An arginine at the end of a helix, long and positively charged, stands beside a patch of leucines and alanines bordered by glutamates. The site belongs to 2-amino-4-hydroxy-6-hydroxymethyldihydropteridine diphosphokinase, a folate-pathway enzyme from a Xanthomonadales bacterium, and the binder is a nanobody. All structures and binding outcomes here are predicted, not measured.

Target: MTTATTTEPRYLLLLGSNSSPERKLDLAVAGLRRRFEGLQLSQREQSRAREGGDAPDYINQAALIRSELAPAALKLALRELEKDLGRRRPSPDPLLCPIDIDLIAQIEPRPVAFAPEDLADPVARRLCGELIGDLLPVLRGL

Starting nanobody: DVQLVESGGGLVQPGGSLRLSCAASESIFSKKPMAWYRQGPGEQRELVAVILSDGSTAYADSVKGRFTISRDNAKNMVYLLMSNLRPEDTAVYYCNRGERRPWGQGTQVTVSS

This is the structural model for those sequences.
Amino acid sequence: MTTATTTEPRYLLLLGSNSSPERKLDLAVAGLRRRFEGLQLSQREQSRAREGGDAPDYINQAALIRSELAPAALKLALRELEKDLGRRRPSPDPLLCPIDIDLIAQIEPRPVAFAPEDLADPVARRLCGELIGDLLPVLRGL
Amino acid sequence: DVQLVESGGGLVQPGGSLRLSCAASESIFSKKPMAWYRQGPGEQRELVAVILSDGSTAYADSVKGRFTISRDNAKNMVYLLMSNLRPEDTAVYYCNRGERRPWGQGTQVTVSS
């Protein structure tokens, strides 16, 4: 539909935090805006932690960004942003995730799924669907 | 298309230092991310370091703490300062934007006693 151009690739991210999550998400969004172009955000949605009843609830948010980085370089940059925001490996507390920034897919120039298993979660599907609409089923079928 | 020219490679002893340069034929670098890659003998090309438009950087685990990527937008240059070099750093080093073809010829770094 769009004319072929040299525009930057567009990527779908999923953010999550269960440790001061509104503040951590605010910081993550600021970090993404400083580093990348074309930032678009879904609403935020609270969900129960997959780790069990003792872990605090998460807040998740999907994002779109544009970057000329190839996926490997982008993952490296996102891992560094997580570290700047307090993520440690290994985690000092396995119940707490200060921030998680997952690269889910490339949307442009063509759809490529990197973490389709994350889209099994209904919260992730709702949030990502807000941003990519009809491309969500395409990514899940990849 | 922008041409990228790598330079600054050479023969160096283990523990030594070397600075690689990447020159662009146009001012494409400003506000765009750039990366260094390397390819050792018989190996696939691997990502080494990236520098983003805001100046933030990230490094492969194998070089973190030893290599520093930087840029000079006024000169359309990206640099890779390599310190505490090891024999396993021996490779042809390339700069690139988004893994776009064509790749430059690269610059050879050989770390040998």

Numbering is sequential along each chain, with no antibody scheme. That arginine is target R35. At the start, the binder's CDR2 loop meets it through L52 and D54, while framework L47 rests on target A73 and L76. Binder K32, R97 and R100 form salt bridges with target E68.

## Variant 1: positions 50 and 99

If the binder takes on V to A at position 50 and E to S at position 99, its engagement will likely be severely impaired. V50 in CDR2 grazes target L69 and A73, and E99 in CDR3 rests on A70. With both shortened, no reliable pose emerges. Lost surface contact may be responsible, at either position. The starting design stays.

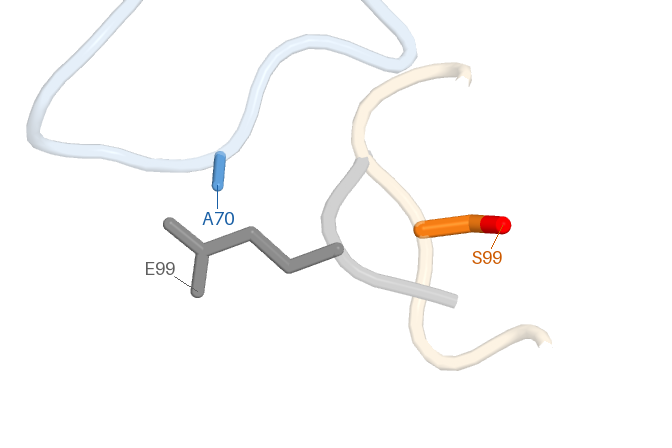
Position 99, E to S, near target A70, overlaid on the earlier pose (old side chain gray, new orange, target residues blue). The close-ups each come from a single predicted structure, whose polar contacts are dashed; the text goes by what most predictions agree on, which may be fewer bonds.

## Variant 2: positions 52 and 58

L to D at position 52 with A to D at position 58: likely a far poorer binder than the best design so far. In CDR2, L52 lies against target R35, F36, L69 and A77, and A58 against L76 and E80. The variant cannot be placed with confidence, plausibly because it brings charges onto nonpolar surface, one beside acidic E80. Neither is kept.

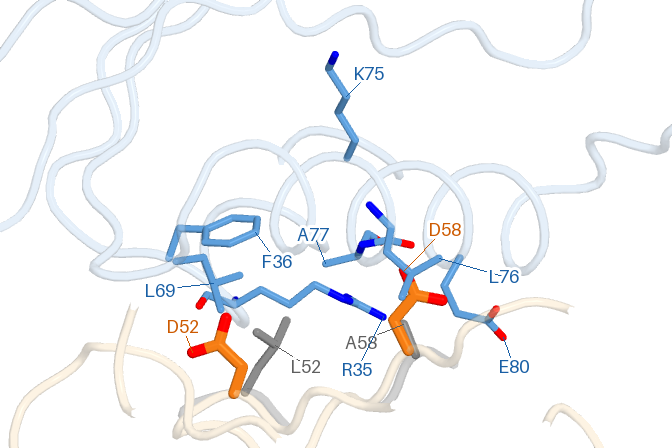
Aspartates at 52 and 58, overlaid on the earlier pose near target F36, L69, L76 and E80.

## Variant 3: positions 53 and 97

The variant with S to D at position 53 and R to D at position 97 is probably much weaker than the best design so far. Binder S53 only brushes target R35, while R97 pairs with E68. No dependable pose results. Turning that salt bridge into repulsion is a plausible but untested cause, and both substitutions are dropped.

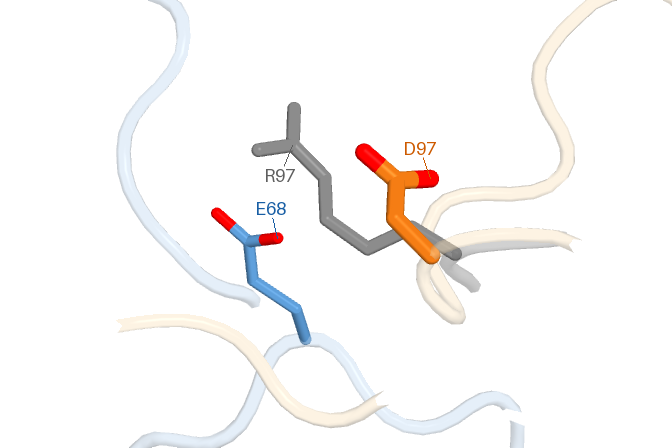
Position 97, R to D, overlaid on the earlier pose near target E68.

## Variant 4: position 59

The note on Y to H at position 59 reads: probably a better binder. This CDR2 tyrosine skims target L76, and histidine skims both L76 and R79. Such faint contacts do not explain the gain. H59 joins the best design so far.

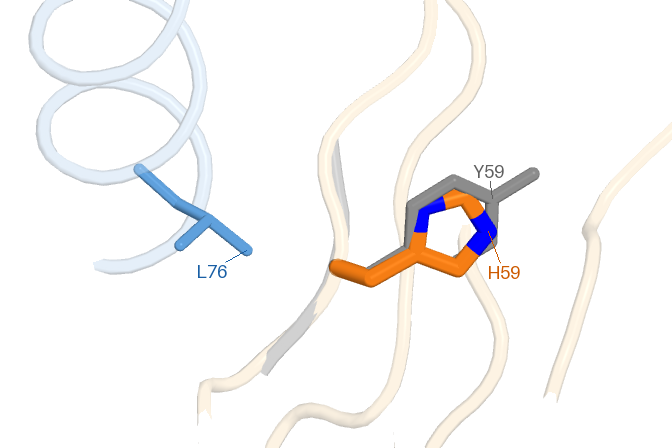
Position 59, Y to H, beside target L76.

## Variant 5: position 52

With L to V at position 52, engagement will likely be preserved. Valine keeps target R35 but no longer reaches F36, L69 or A77, and binder K32 loses its packing with E68. In apparent compensation, binder V50 settles against L69 and L76, and D54 gains a salt bridge to R35. L52 stays for now.

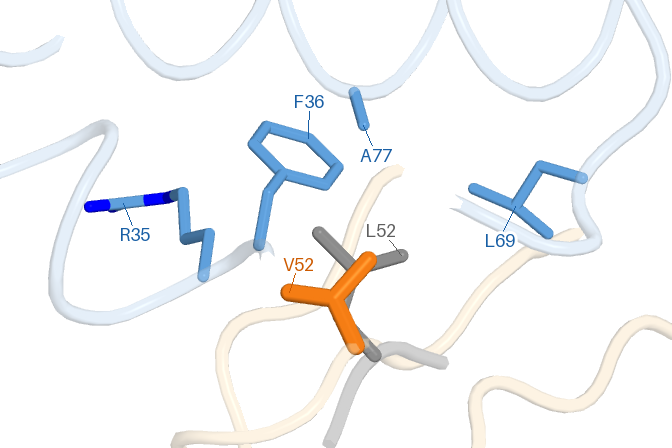
Position 52, L to V, with target R35, F36, L69 and A77.

## Variant 6: position 98

G to N at position 98: likely a poorer binder than the best design so far. This CDR3 glycine lightly touches target E68 and A70, and asparagine touches only E68. The contacts explain little, though the loop may miss glycine's flexibility. The substitution is set aside.

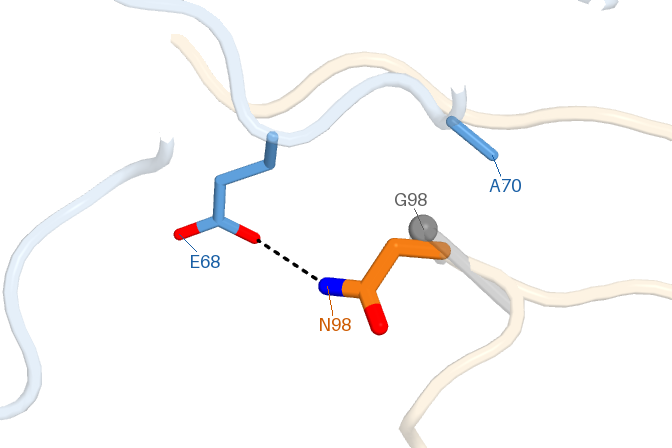
Position 98, G to N, near target E68 and A70.

## Variant 7: positions 57 and 100

Carrying T to H at position 57 and R to N at position 100, this variant is probably weaker than the best design so far. Position 57 stays marginal to target E80. N100 gives up the salt bridge to E68, but binder R101 takes it over. Binder V50 gains contact with L69 and L76, while D54 loses its packing against R34 and R35, which may be the cost. Neither substitution is retained.

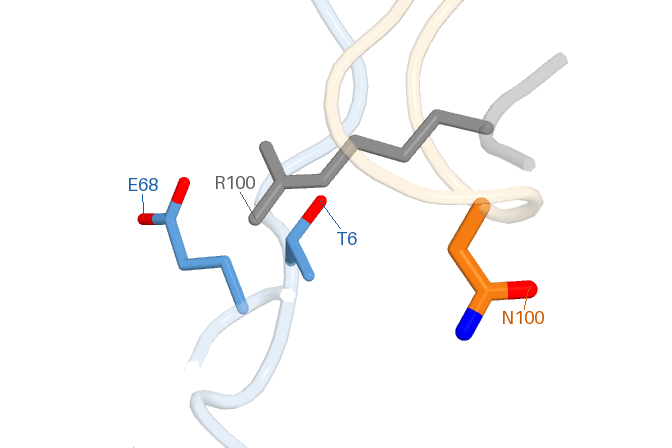
Position 100, R to N, with target T6 and E68.

## Variant 8: positions 52, 53 and 98

The note on L to V at position 52, S to N at position 53 and G to N at position 98 reads: probably a far better binder. Where serine only brushed target R35, N53 lies against it, forms a backbone-to-backbone hydrogen bond with it, and hydrogen bonds to E37. Binder S56 also gains a hydrogen bond and packing with R35. V52 keeps only R35, V50 meets L69, and N98 remains peripheral.

Alone, V52 is predicted neutral and N98 harmful, which points to N53, though a joint effect is possible. All three are carried forward.

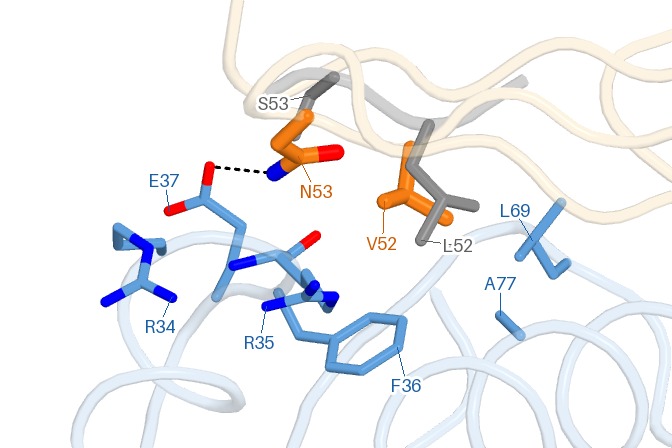
L to V at 52 and S to N at 53, with target R34, R35, F36 and E37.

## Variant 9: position 54

If the binder takes on D to G at position 54, engagement will likely be badly impaired. D54 now forms salt bridges with target R34 and R35, rests against both, and shares a backbone hydrogen bond with R34. Glycine yields no trustworthy pose, suggesting that the carboxylate anchors CDR2 to the arginine pair. D54 stays.

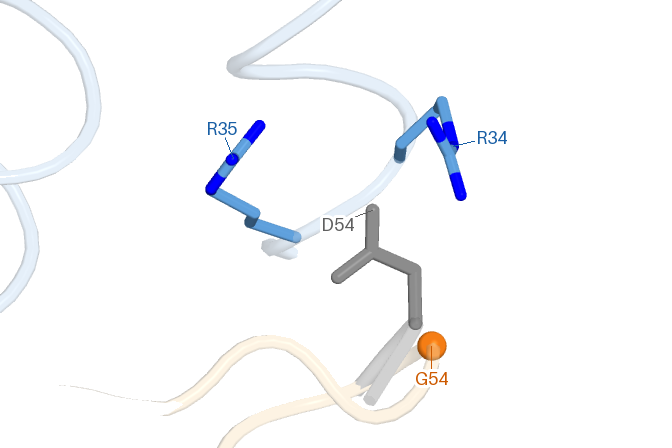
Position 54, D to G, beside target R34 and R35.

## Variant 10: positions 32, 98 and 100

K to Y at position 32, N to R at position 98 and R to K at position 100: likely a far poorer binder. K32 in CDR1 pairs with target E68, N98 grazes it, and R100 now hydrogen bonds to the backbone of T7. The variant finds no convincing placement. The lost K32 charge or extra bulk at 98 could be responsible, and none of the three is adopted.

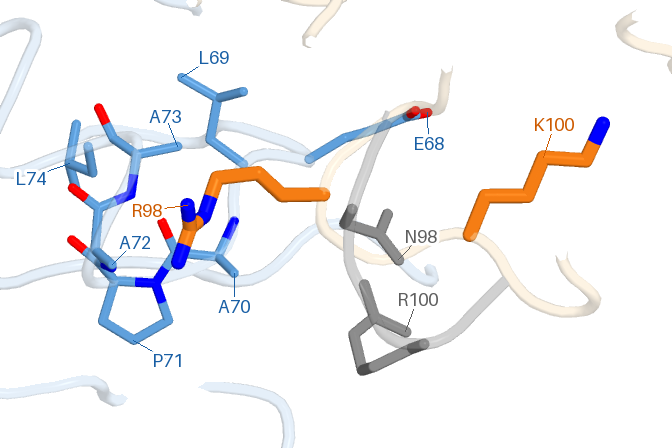
N to R at 98 and R to K at 100, overlaid on the earlier pose near target E68 to L74.

## Variant 11: positions 100 and 101

Versus the best design so far, the variant with R to K at position 100 and R to D at position 101 is probably the stronger binder. The R100 bond to target T7 and the faint R101 contact with E68 both vanish, and neither new residue holds the target steadily. Binder V50 gains contact with A73, so any benefit seems indirect. Both are carried forward.

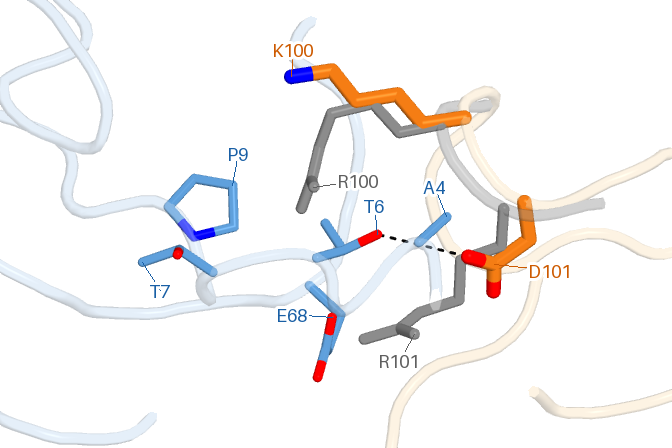
R to K at 100 and R to D at 101, with target T6, T7, P9 and E68.

## Variant 12: positions 57, 97 and 98

The note on T to D at position 57, R to L at position 97 and N to R at position 98 reads: probably a much worse binder. L97 rests on target E68 as arginine did, and binder R98 and K32 both gain salt bridges to it. However, D57 puts an acid near target E80, and binder S56 loses its packing with R35. Extra charge pairs apparently cannot offset these changes, and the set is discarded.

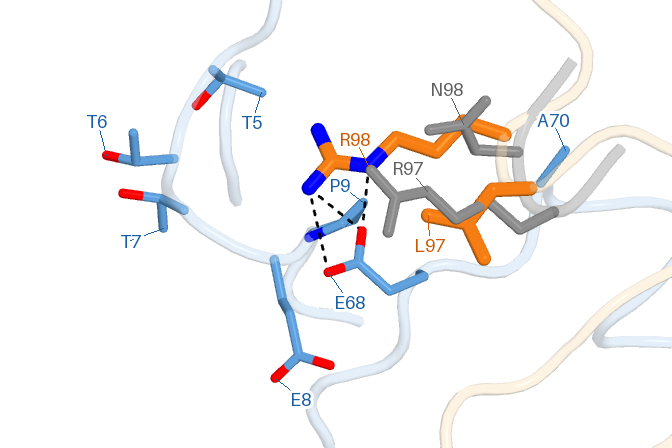
R to L at 97 and N to R at 98, with target P9, E68 and A70.

## Variant 13: positions 56, 98 and 99

With S to G at position 56, N to D at position 98 and E to D at position 99, engagement will likely be impaired. The binder shifts to a different pose. G56 lacks the serine's hydrogen bond to target R35 and merely grazes A72. D98 and D99 leave the E68 and A70 region, pairing with K75 and R79 and with R87 and R89, respectively. These salt bridges seem a poor trade, and the best design so far stands.

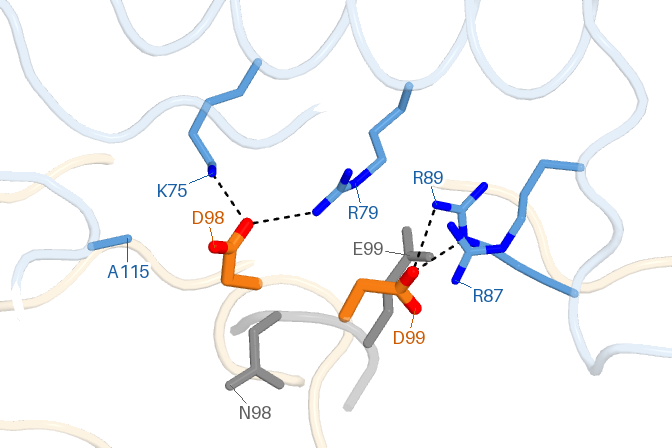
N to D at 98 and E to D at 99, with the old binder overlaid on the new pose near target K75, R79, R87 and R89.

## Variant 14: position 99

E to W at position 99: likely a far poorer binder than the best design so far. Tryptophan keeps the contact with target A70 and adds P9, but binder V50 loses A73. The large ring may prop the binder away from the nonpolar patch. E99 stays.

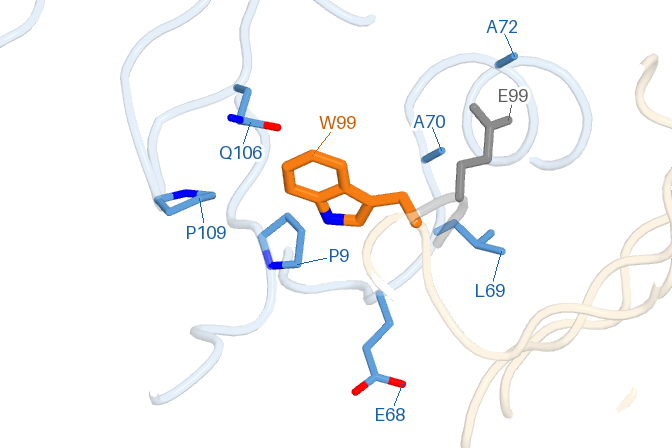
Position 99, E to W, with target P9 and A70.

## Variant 15: position 98

Versus the best design so far, the variant with N to Y at position 98 is probably much the weaker binder. Asparagine skims target E68 and A70, whereas tyrosine presses against P9, E68, L69 and A70, and binder K32 regains its E68 salt bridge. The added contacts do not explain the drop, though crowding is possible. N98 stays.

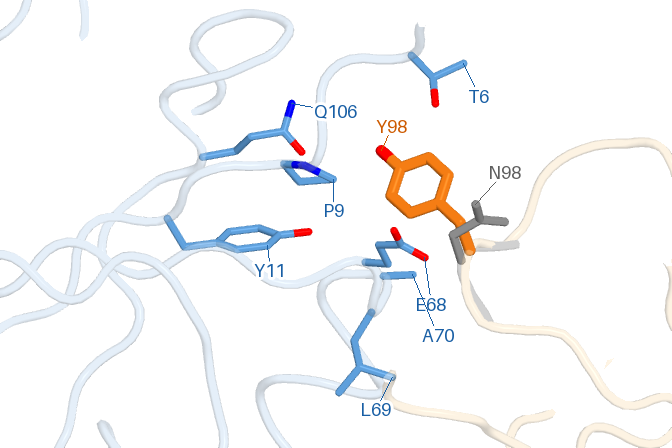
Position 98, N to Y, with target P9, E68, L69 and A70.

## The final design

The overall best is variant 11, predicted to bind far better than the start, with a confidently modelled interface. It carries V52, N53, H59, N98, K100 and D101.

Final sequence: DVQLVESGGGLVQPGGSLRLSCAASESIFSKKPMAWYRQGPGEQRELVAVIVNDGSTAHADSVKGRFTISRDNAKNMVYLLMSNLRPEDTAVYYCNRNEKDPWGQGTQVTVSS

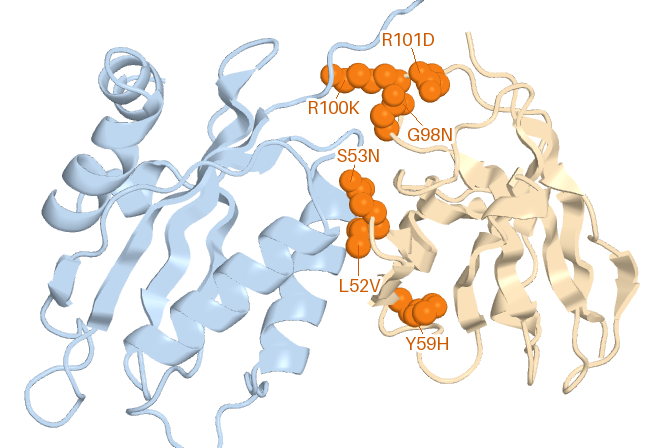
The final complex, target pale blue and binder pale orange, with side chains that differ from the start as orange spheres.

## What this target wants

The predictions favor a CDR2 that grips target R34 and R35. Binder D54 supplies the acid, N53 and S56 supply neutral hydrogen bonds, and V52 adds nonpolar contact. Of these, D54 has the most direct support.

Next to that grip, they favor compact nonpolar side chains: binder P33, L47, V50 and A58 cover the patch formed by target L69, A73, L76 and A77. Binder R97 and E99 rest on target E68 and A70 at its edge. H59 and the K100 and D101 pair are favored without a clear contact to explain them.

The predictions disfavor removing the acid at binder position 54 and placing large aromatics at 98 or 99. Acids facing the nonpolar patch, E68 or E80 also look risky, though that evidence comes from combined substitutions. Extra salt bridges or contacts around CDR3 are no assurance of better predicted binding.